# Mutating a minibinder against an archaeal leucine-rich repeat protein

Target, an archaeal leucine-rich repeat domain-containing protein: MKNQEKEKEITDKSEVEKIADDLLNTIEINDIKDNQKENEVVEYKGQRIPQKEFEALKAIEEQIGKPPKFVTENMKTTILDLGDTELTDLKPLTHLKHLKQLLLHKTKISDLSPLSTLKNLKQLNLNFSNISDLSPLTKMNCLDTVFLWGTNVDRNSEVVKRLQEKGRVVII

Starting binder: MTPPKFILEADKEIREMKRQGKSKEEMSKVFDKYMADFKKNFPGSSFFYFIESSIIDFYRYLLK

Predicted complex (target, then binder):
């Protein structure tokens, strides 16, 4: 008798399909957008990467007019080469949380604040860029080496001294 | 010695040569020796990929 209502619900395809469609539409709109961005893997330039990294790399491509050069390890972007490009905005890089090496030489970049979120970054090339303020780098605990040839950075600044005291190799 | 510290030593020596007024040819020979030694000391290093373009640009900057 109690199973009779469950059997009616199961055998009523039209009503079950309507309920499922309504639920899927509600959940799909909200949950699929979030899950797709967090869990989805897409192919970009022959590499399988997370959807959020693909969006970041596409935003970079739009700035520089060509696909960026990158390397993946375990479907994560770990090396990004943006040297000698017209890159102006580093905000997309905040989504590339697995970066270990970043080349920004010969760019007009002057604002490093987006890099402070890159907790895995080990090597940073800023040669011949327009930077002068390195303070965002002081929060980057994995940073090991930074190249600063041909920049406006004061080699005697407190920030350079602080980086060197933390054991960073500062090449200026 | 690590790859970053190897490059730091090369940079220090070449900058000192420039301060002493050494010729571009003399500094170029020292640079070539450091690059040959780098390839011997760190074969197959991903750090070489990271460094190569910066070293070329460094020489263009230094040897102007």
């Amino acid at each position: 008798m109690k199973n009779q209502e469950k059997e009616k619900e199961i055998t009523d395809k039209s009503e079950v399909e309507k309920i499922a469609d309504d639920l899927l539409n509600t959940i799909e709109i909200n949950d699929i957008k979030d899950n797709q961005k967090e869990n989805e893997v897409v192919e970009y330039k022959g590499q399988r990467i997370p959807q959020k990294e693909f969006e970041a790399l596409k935003a970079i491509e739009e700035q520089i007019g060509k696909p960026p050069k990158f390397v993946t390890e375990n479907m994560k972007t770990t090396i990004l080469d943006l040297g000698d490009t017209e890159l102006t905005d580093l905000k997309p890089l905040t989504h590339l949380k697995h970066l270990k090496q970043l080349l920004l030489h010969k760019t007009k970049i002057s604002d490093l604040s987006p890099l402070s979120t890159l907790k895995n970054l080990k090597q940073l090339n800023l040669n011949f860029s327009n930077i002068s303020d390195l303070s965002p780098l002081t929060k980057m605990n994995c940073l090991d080496t930074v190249f600063l040839w041909g920049t406006n950075v004061d080699r005697n600044s407190e920030v350079v001294k602080r980086l060197q005291e933390k054991g960073r190799v500062v090449i200026i | 010695m690590t790859p970053p510290k190897f490059i730091l030593e090369a940079d220090k020596e070449i900058r000192e040569m420039k301060r002493q007024g050494k010729s571009k040819e003399e500094m170029s020979k020292v640079f070539d020796k450091y690059m040959a030694d780098f390839k011997k000391n760190f074969p197959g290093s991903s750090f070489f990929y990271f460094i190569e373009s910066s070293i070329i640009d460094f020489y263009r900057y230094l040897l102007k």

All structures and effects described here were predicted by computation, and none was tested experimentally.

## Candidate 1

The S46P, F50I, S54E variant was predicted to bind more weakly than the baseline, initially the starting binder. It could not be placed reliably on the target. Loop residue S46 had only grazed target Q101, but in helix 3, F50 had covered target Q101, L103, Q123, L124, N125 and F147, and S54 had hydrogen-bonded to target N125 and N127. A smaller isoleucine and a charged glutamate may have suited those sites poorly.

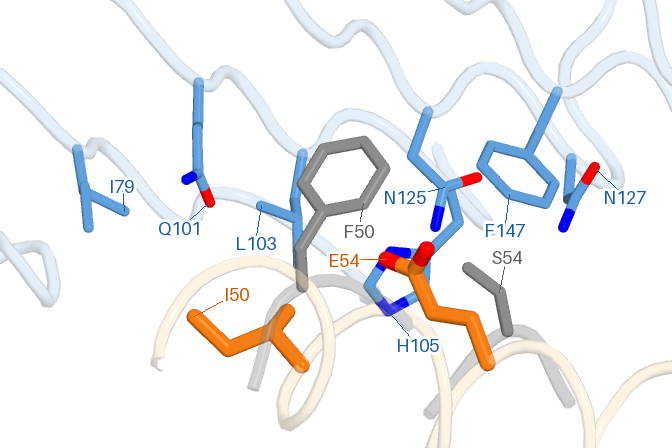
F50I and S54E overlaid on the baseline pose near target L103, N125 and N127, with old side chains gray, new ones orange and target residues blue. Each close-up shows one of several predicted models, with close polar atoms joined by dashes; the text goes by what most predictions agree on, which may be fewer bonds.

## Candidate 2

Modelling suggested that Y49D, F50H and D57Y, all in helix 3, hindered recognition of the target. No dependable pose emerged. Histidine made position 50 more polar, tyrosine removed the charge pairing D57 with target K106, and aspartate at 49 may have repelled nearby target D81.

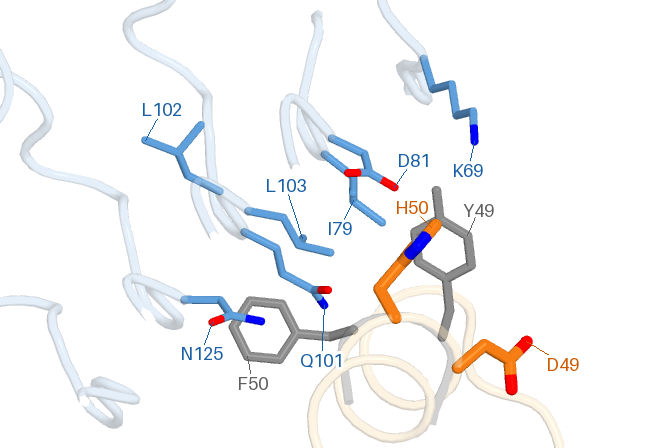
F50H and Y49D overlaid on the baseline pose near target D81, Q101 and L103.

## Candidate 3

K5R, D11Q and S46G were likely beneficial for binding and formed the new baseline. In helix 1, R5 rested against target V169, which lysine had only brushed, and neutral Q11 hydrogen-bonded to target W149, where aspartate had merely packed. Either could have helped. G46 still only grazed target Q101.

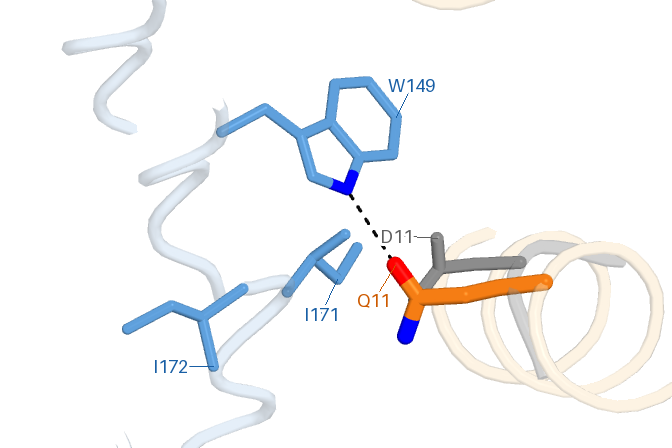
D11Q beside target W149, I171 and I172.

## Candidate 4

Against the baseline, F50W with D57H was predicted to be far worse. Its position on the target was uncertain. Tryptophan may have been too bulky for the F50 site, while histidine gave up the negative charge facing target K106.

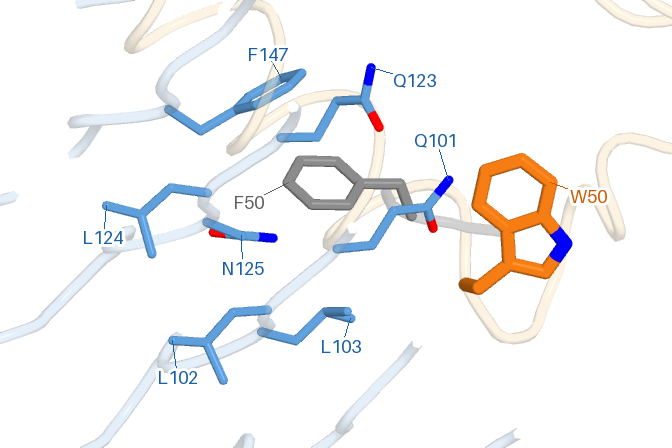
F50W overlaid on the baseline pose near target L103, Q123 and F147.

## Candidate 5

For R15L, D57M and Y61L, computed binding was much weaker than the baseline's. No convincing pose was found. In helix 1, R15 had hydrogen-bonded to the backbone of target I172, which a leucine side chain cannot do. In helix 3, D57's salt bridge and Y61's ring against target F128, W149 and G150 were also sacrificed.

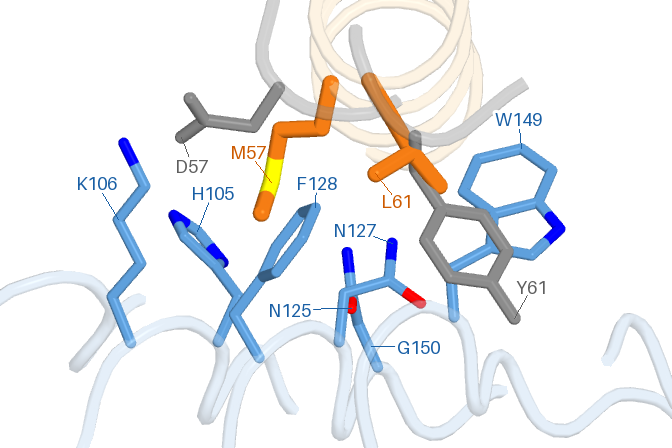
D57M and Y61L near target K106, F128 and W149.

## Candidate 6

The model indicated that F50M, F58L and Y61H impaired recognition. M50 no longer reached target L124 or N125, and H61 lost target G150, suggesting that both covered the surface less fully. L58, in helix 3, retained phenylalanine's contact with target W149.

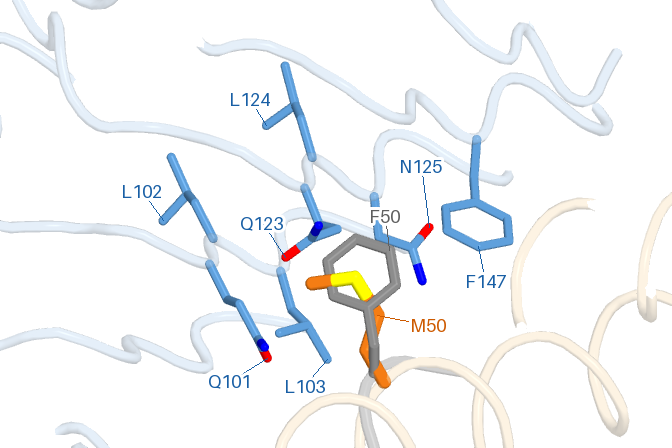
F50M among target L103, L124, N125 and F147.

## Candidate 7

S53R and D57H probably favored binding, according to the model, and were carried forward. In helix 3, R53 traded serine's hydrogen bond to target H105 for a salt bridge with target D81 and packing on L103, despite the nearby positive K69. H57 lost the salt bridge to target K106 but lay against H105, K106 and F128. Its presence here suggested that F50W had been the liability in candidate 4.

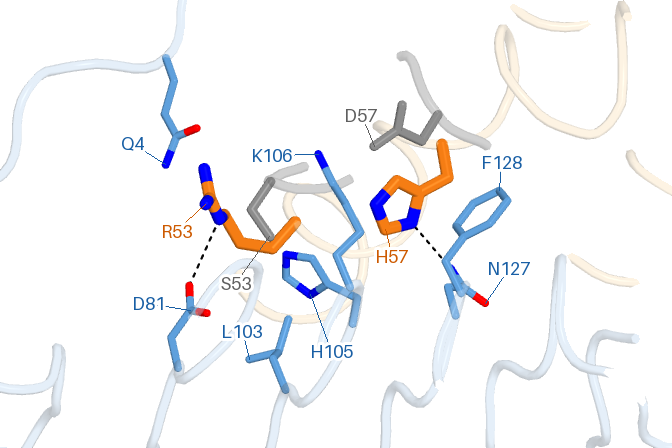
S53R and D57H near target D81, H105 and K106.

## Candidate 8

F47T, E52H and R60E gave a better prediction and became the baseline. In helix 3, E60 replaced a like-charge encounter with a salt bridge to target K106, a plausible source of the gain, and still touched target F128. Loop residue T47 exchanged packing on target Q123 and T145 for a backbone hydrogen bond to Q101. Position 52 made no lasting contact before or after.

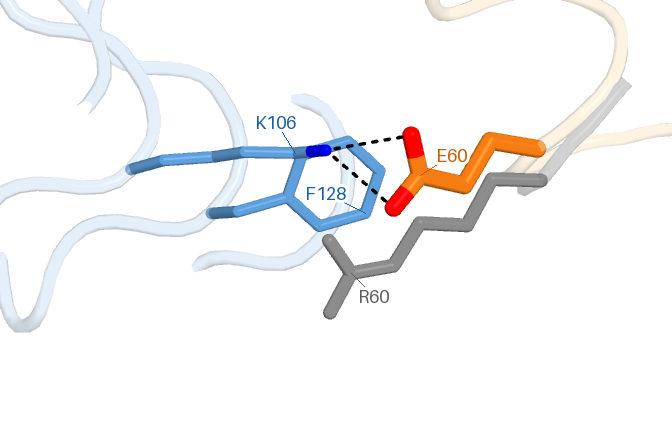
R60E beside target K106 and F128.

## Candidate 9

The T47M, E60L, Y61L variant was expected to bind far more weakly than the baseline. L60 still touched target F128 but could not pair with K106, and L61 fell short of target G150. M47 packed against target Q123 but lost the backbone bond to Q101. The added hydrophobic side chains apparently did not repay these losses.

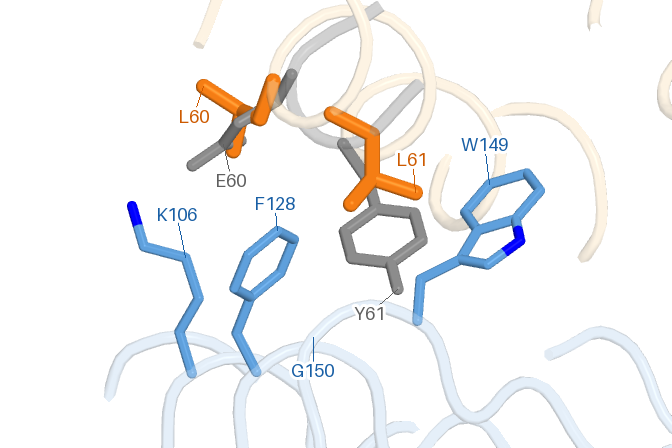
E60L and Y61L near target K106, F128 and G150.

## Candidate 10

Modelling suggested that P43R, S54N and F58L enhanced recognition, and they were kept. N54 hydrogen-bonded to target N125 and N127, whereas the baseline's serine bonded only to N125. Its longer amide, both donor and acceptor, probably suited these asparagines. Binder H57 also gained a bond to target N125. L58 stayed on target W149, and loop position 43 remained without stable contacts.

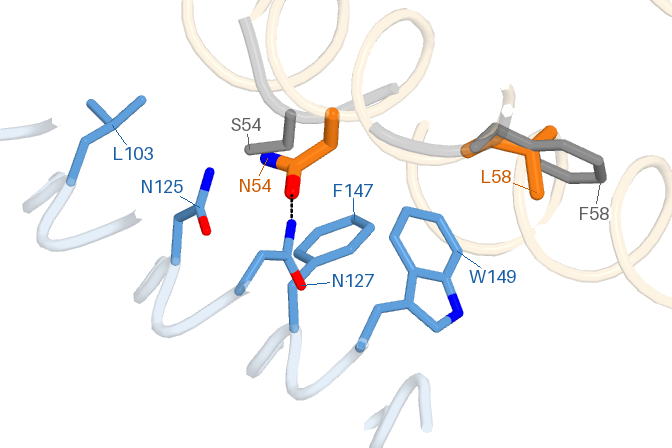
S54N and F58L near target N125, N127 and W149.

## Candidate 11

I7Y and R15I, both in helix 1, were predicted to be strongly detrimental. The binder shifted. Y7 kept target F147 and I171 but lost W149, I15 lost the bond to target I172, and binder Q11 no longer bonded to target W149. A bulky ring or the missing arginine may have unseated the helix.

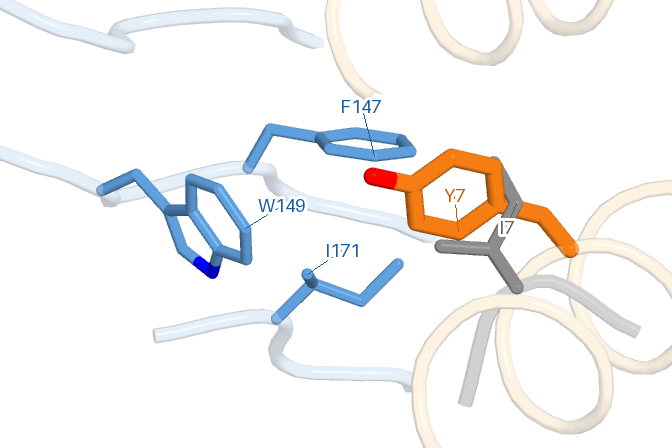
I7Y near target F147, W149 and I171.

## Candidate 12

Compared with the baseline, Q11M, Y49A and F50L fared far worse in the model. The binder found no well-defined placement. The mutations removed the groups through which Q11 and Y49 had hydrogen-bonded to target W149 and D81, respectively, along with F50's broad ring.

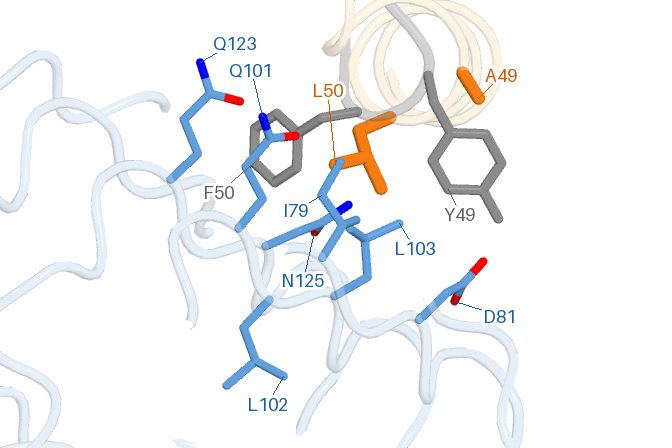
F50L and Y49A near target D81, L103 and N125.

## Candidate 13

With R15M, I51L and E60K, predicted binding fell far below the baseline's. The pose was unresolved. K60 would probably repel target K106, and methionine could not reproduce R15's bond to target I172. I51L, in helix 3, was a milder change at a contact with target F147.

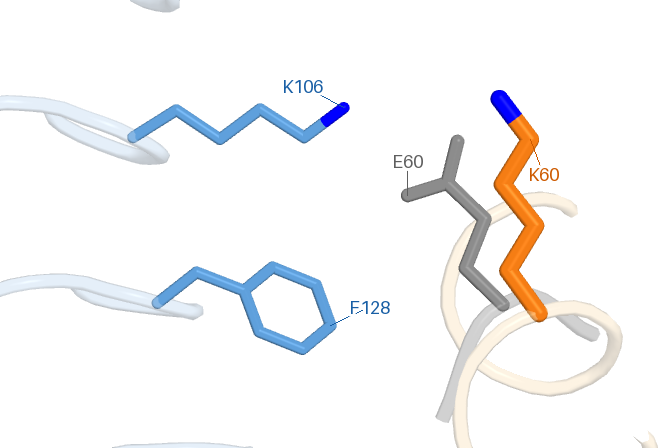
E60K beside target K106 and F128.

## Candidate 14

The model suggested that Q11A, R53H and Y61E severely hindered recognition. No trustworthy pose showed why. Alanine lacked Q11's amide for target W149, histidine shortened the side chain lying across target L103 and H105, and glutamate put a charge where Y61 had met aromatic target residues.

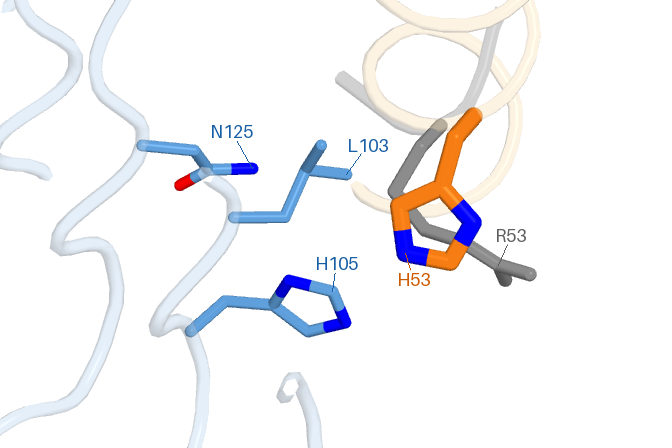
R53H near target L103, H105 and N125.

## Candidate 15

F42Y, G44R and I51H were likely advantageous for binding and were adopted. H51 packed on target F147, as isoleucine had, while positions 42 (helix 2) and 44 (loop) still had no persistent target contact. Binder N54 gained packing on target N125, and binder I7 lost target I171. These contacts did not explain the gain.

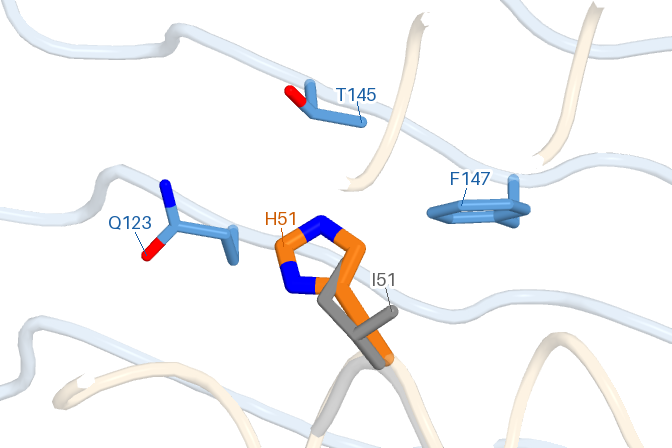
I51H near target Q123, T145 and F147.

## Candidate 16

Relative to the baseline, R5K, F50Y and L58K were computed to be far worse. The variant could not be positioned with confidence. R5 had only skimmed target V169, so likelier causes were the added hydroxyl at the closely packed position 50 or the charge replacing L58 against target W149.

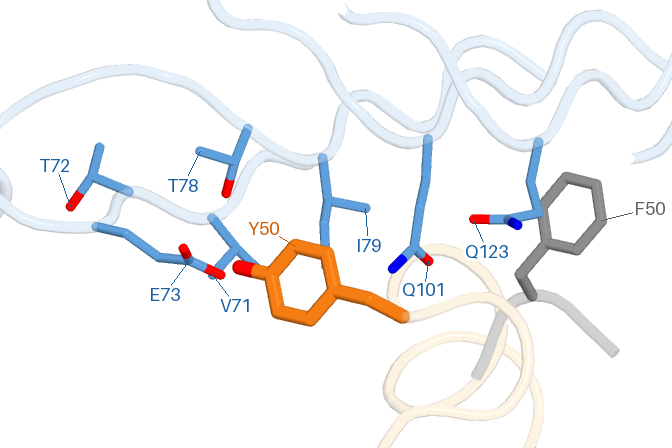
F50Y overlaid on the baseline pose near target I79, Q101 and Q123.

## What the predictions favored

Candidate 15 was the best overall and was predicted to bind far better than the starting design.

Final binder: MTPPRFILEAQKEIREMKRQGKSKEEMSKVFDKYMADFKKNYRRSGTFYFHHRNIIHLYEYLLK

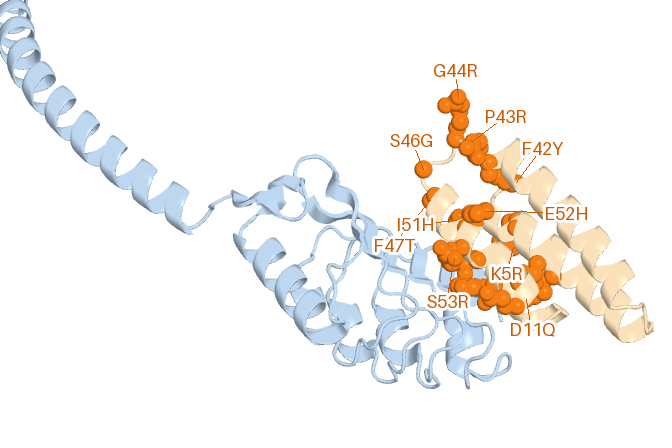
The final complex, with the target pale blue, the binder pale orange and side chains differing from the start as orange spheres.

The predictions favored phenylalanine at binder position 50, spread across the target's strands around L103 and F147. Every candidate replacing it did worse, although each carried other mutations. Around it, they favored binder Y49 bonding to target D81, R53 lying along target L103 and H105, and polar N54 and H57 bonding to target N125 and N127.

Target F128 and W149 were well served by a tyrosine at binder position 61, with leucine sufficient at 58, and target K106 by an acidic residue at 60. In helix 1, the preferred residues were a compact, hydrophobic I7, a hydrogen-bonding Q11, and R15, which reached the backbone of target I172 despite the like charge of target R155.

Because mutations always came in groups, individual preferences remained inferences. On that basis, the predictions argued against replacing binder F50 or Y61, enlarging position 7, placing a positive charge at 60, or exchanging the polar residues at 11, 15 and 60 for hydrophobic ones.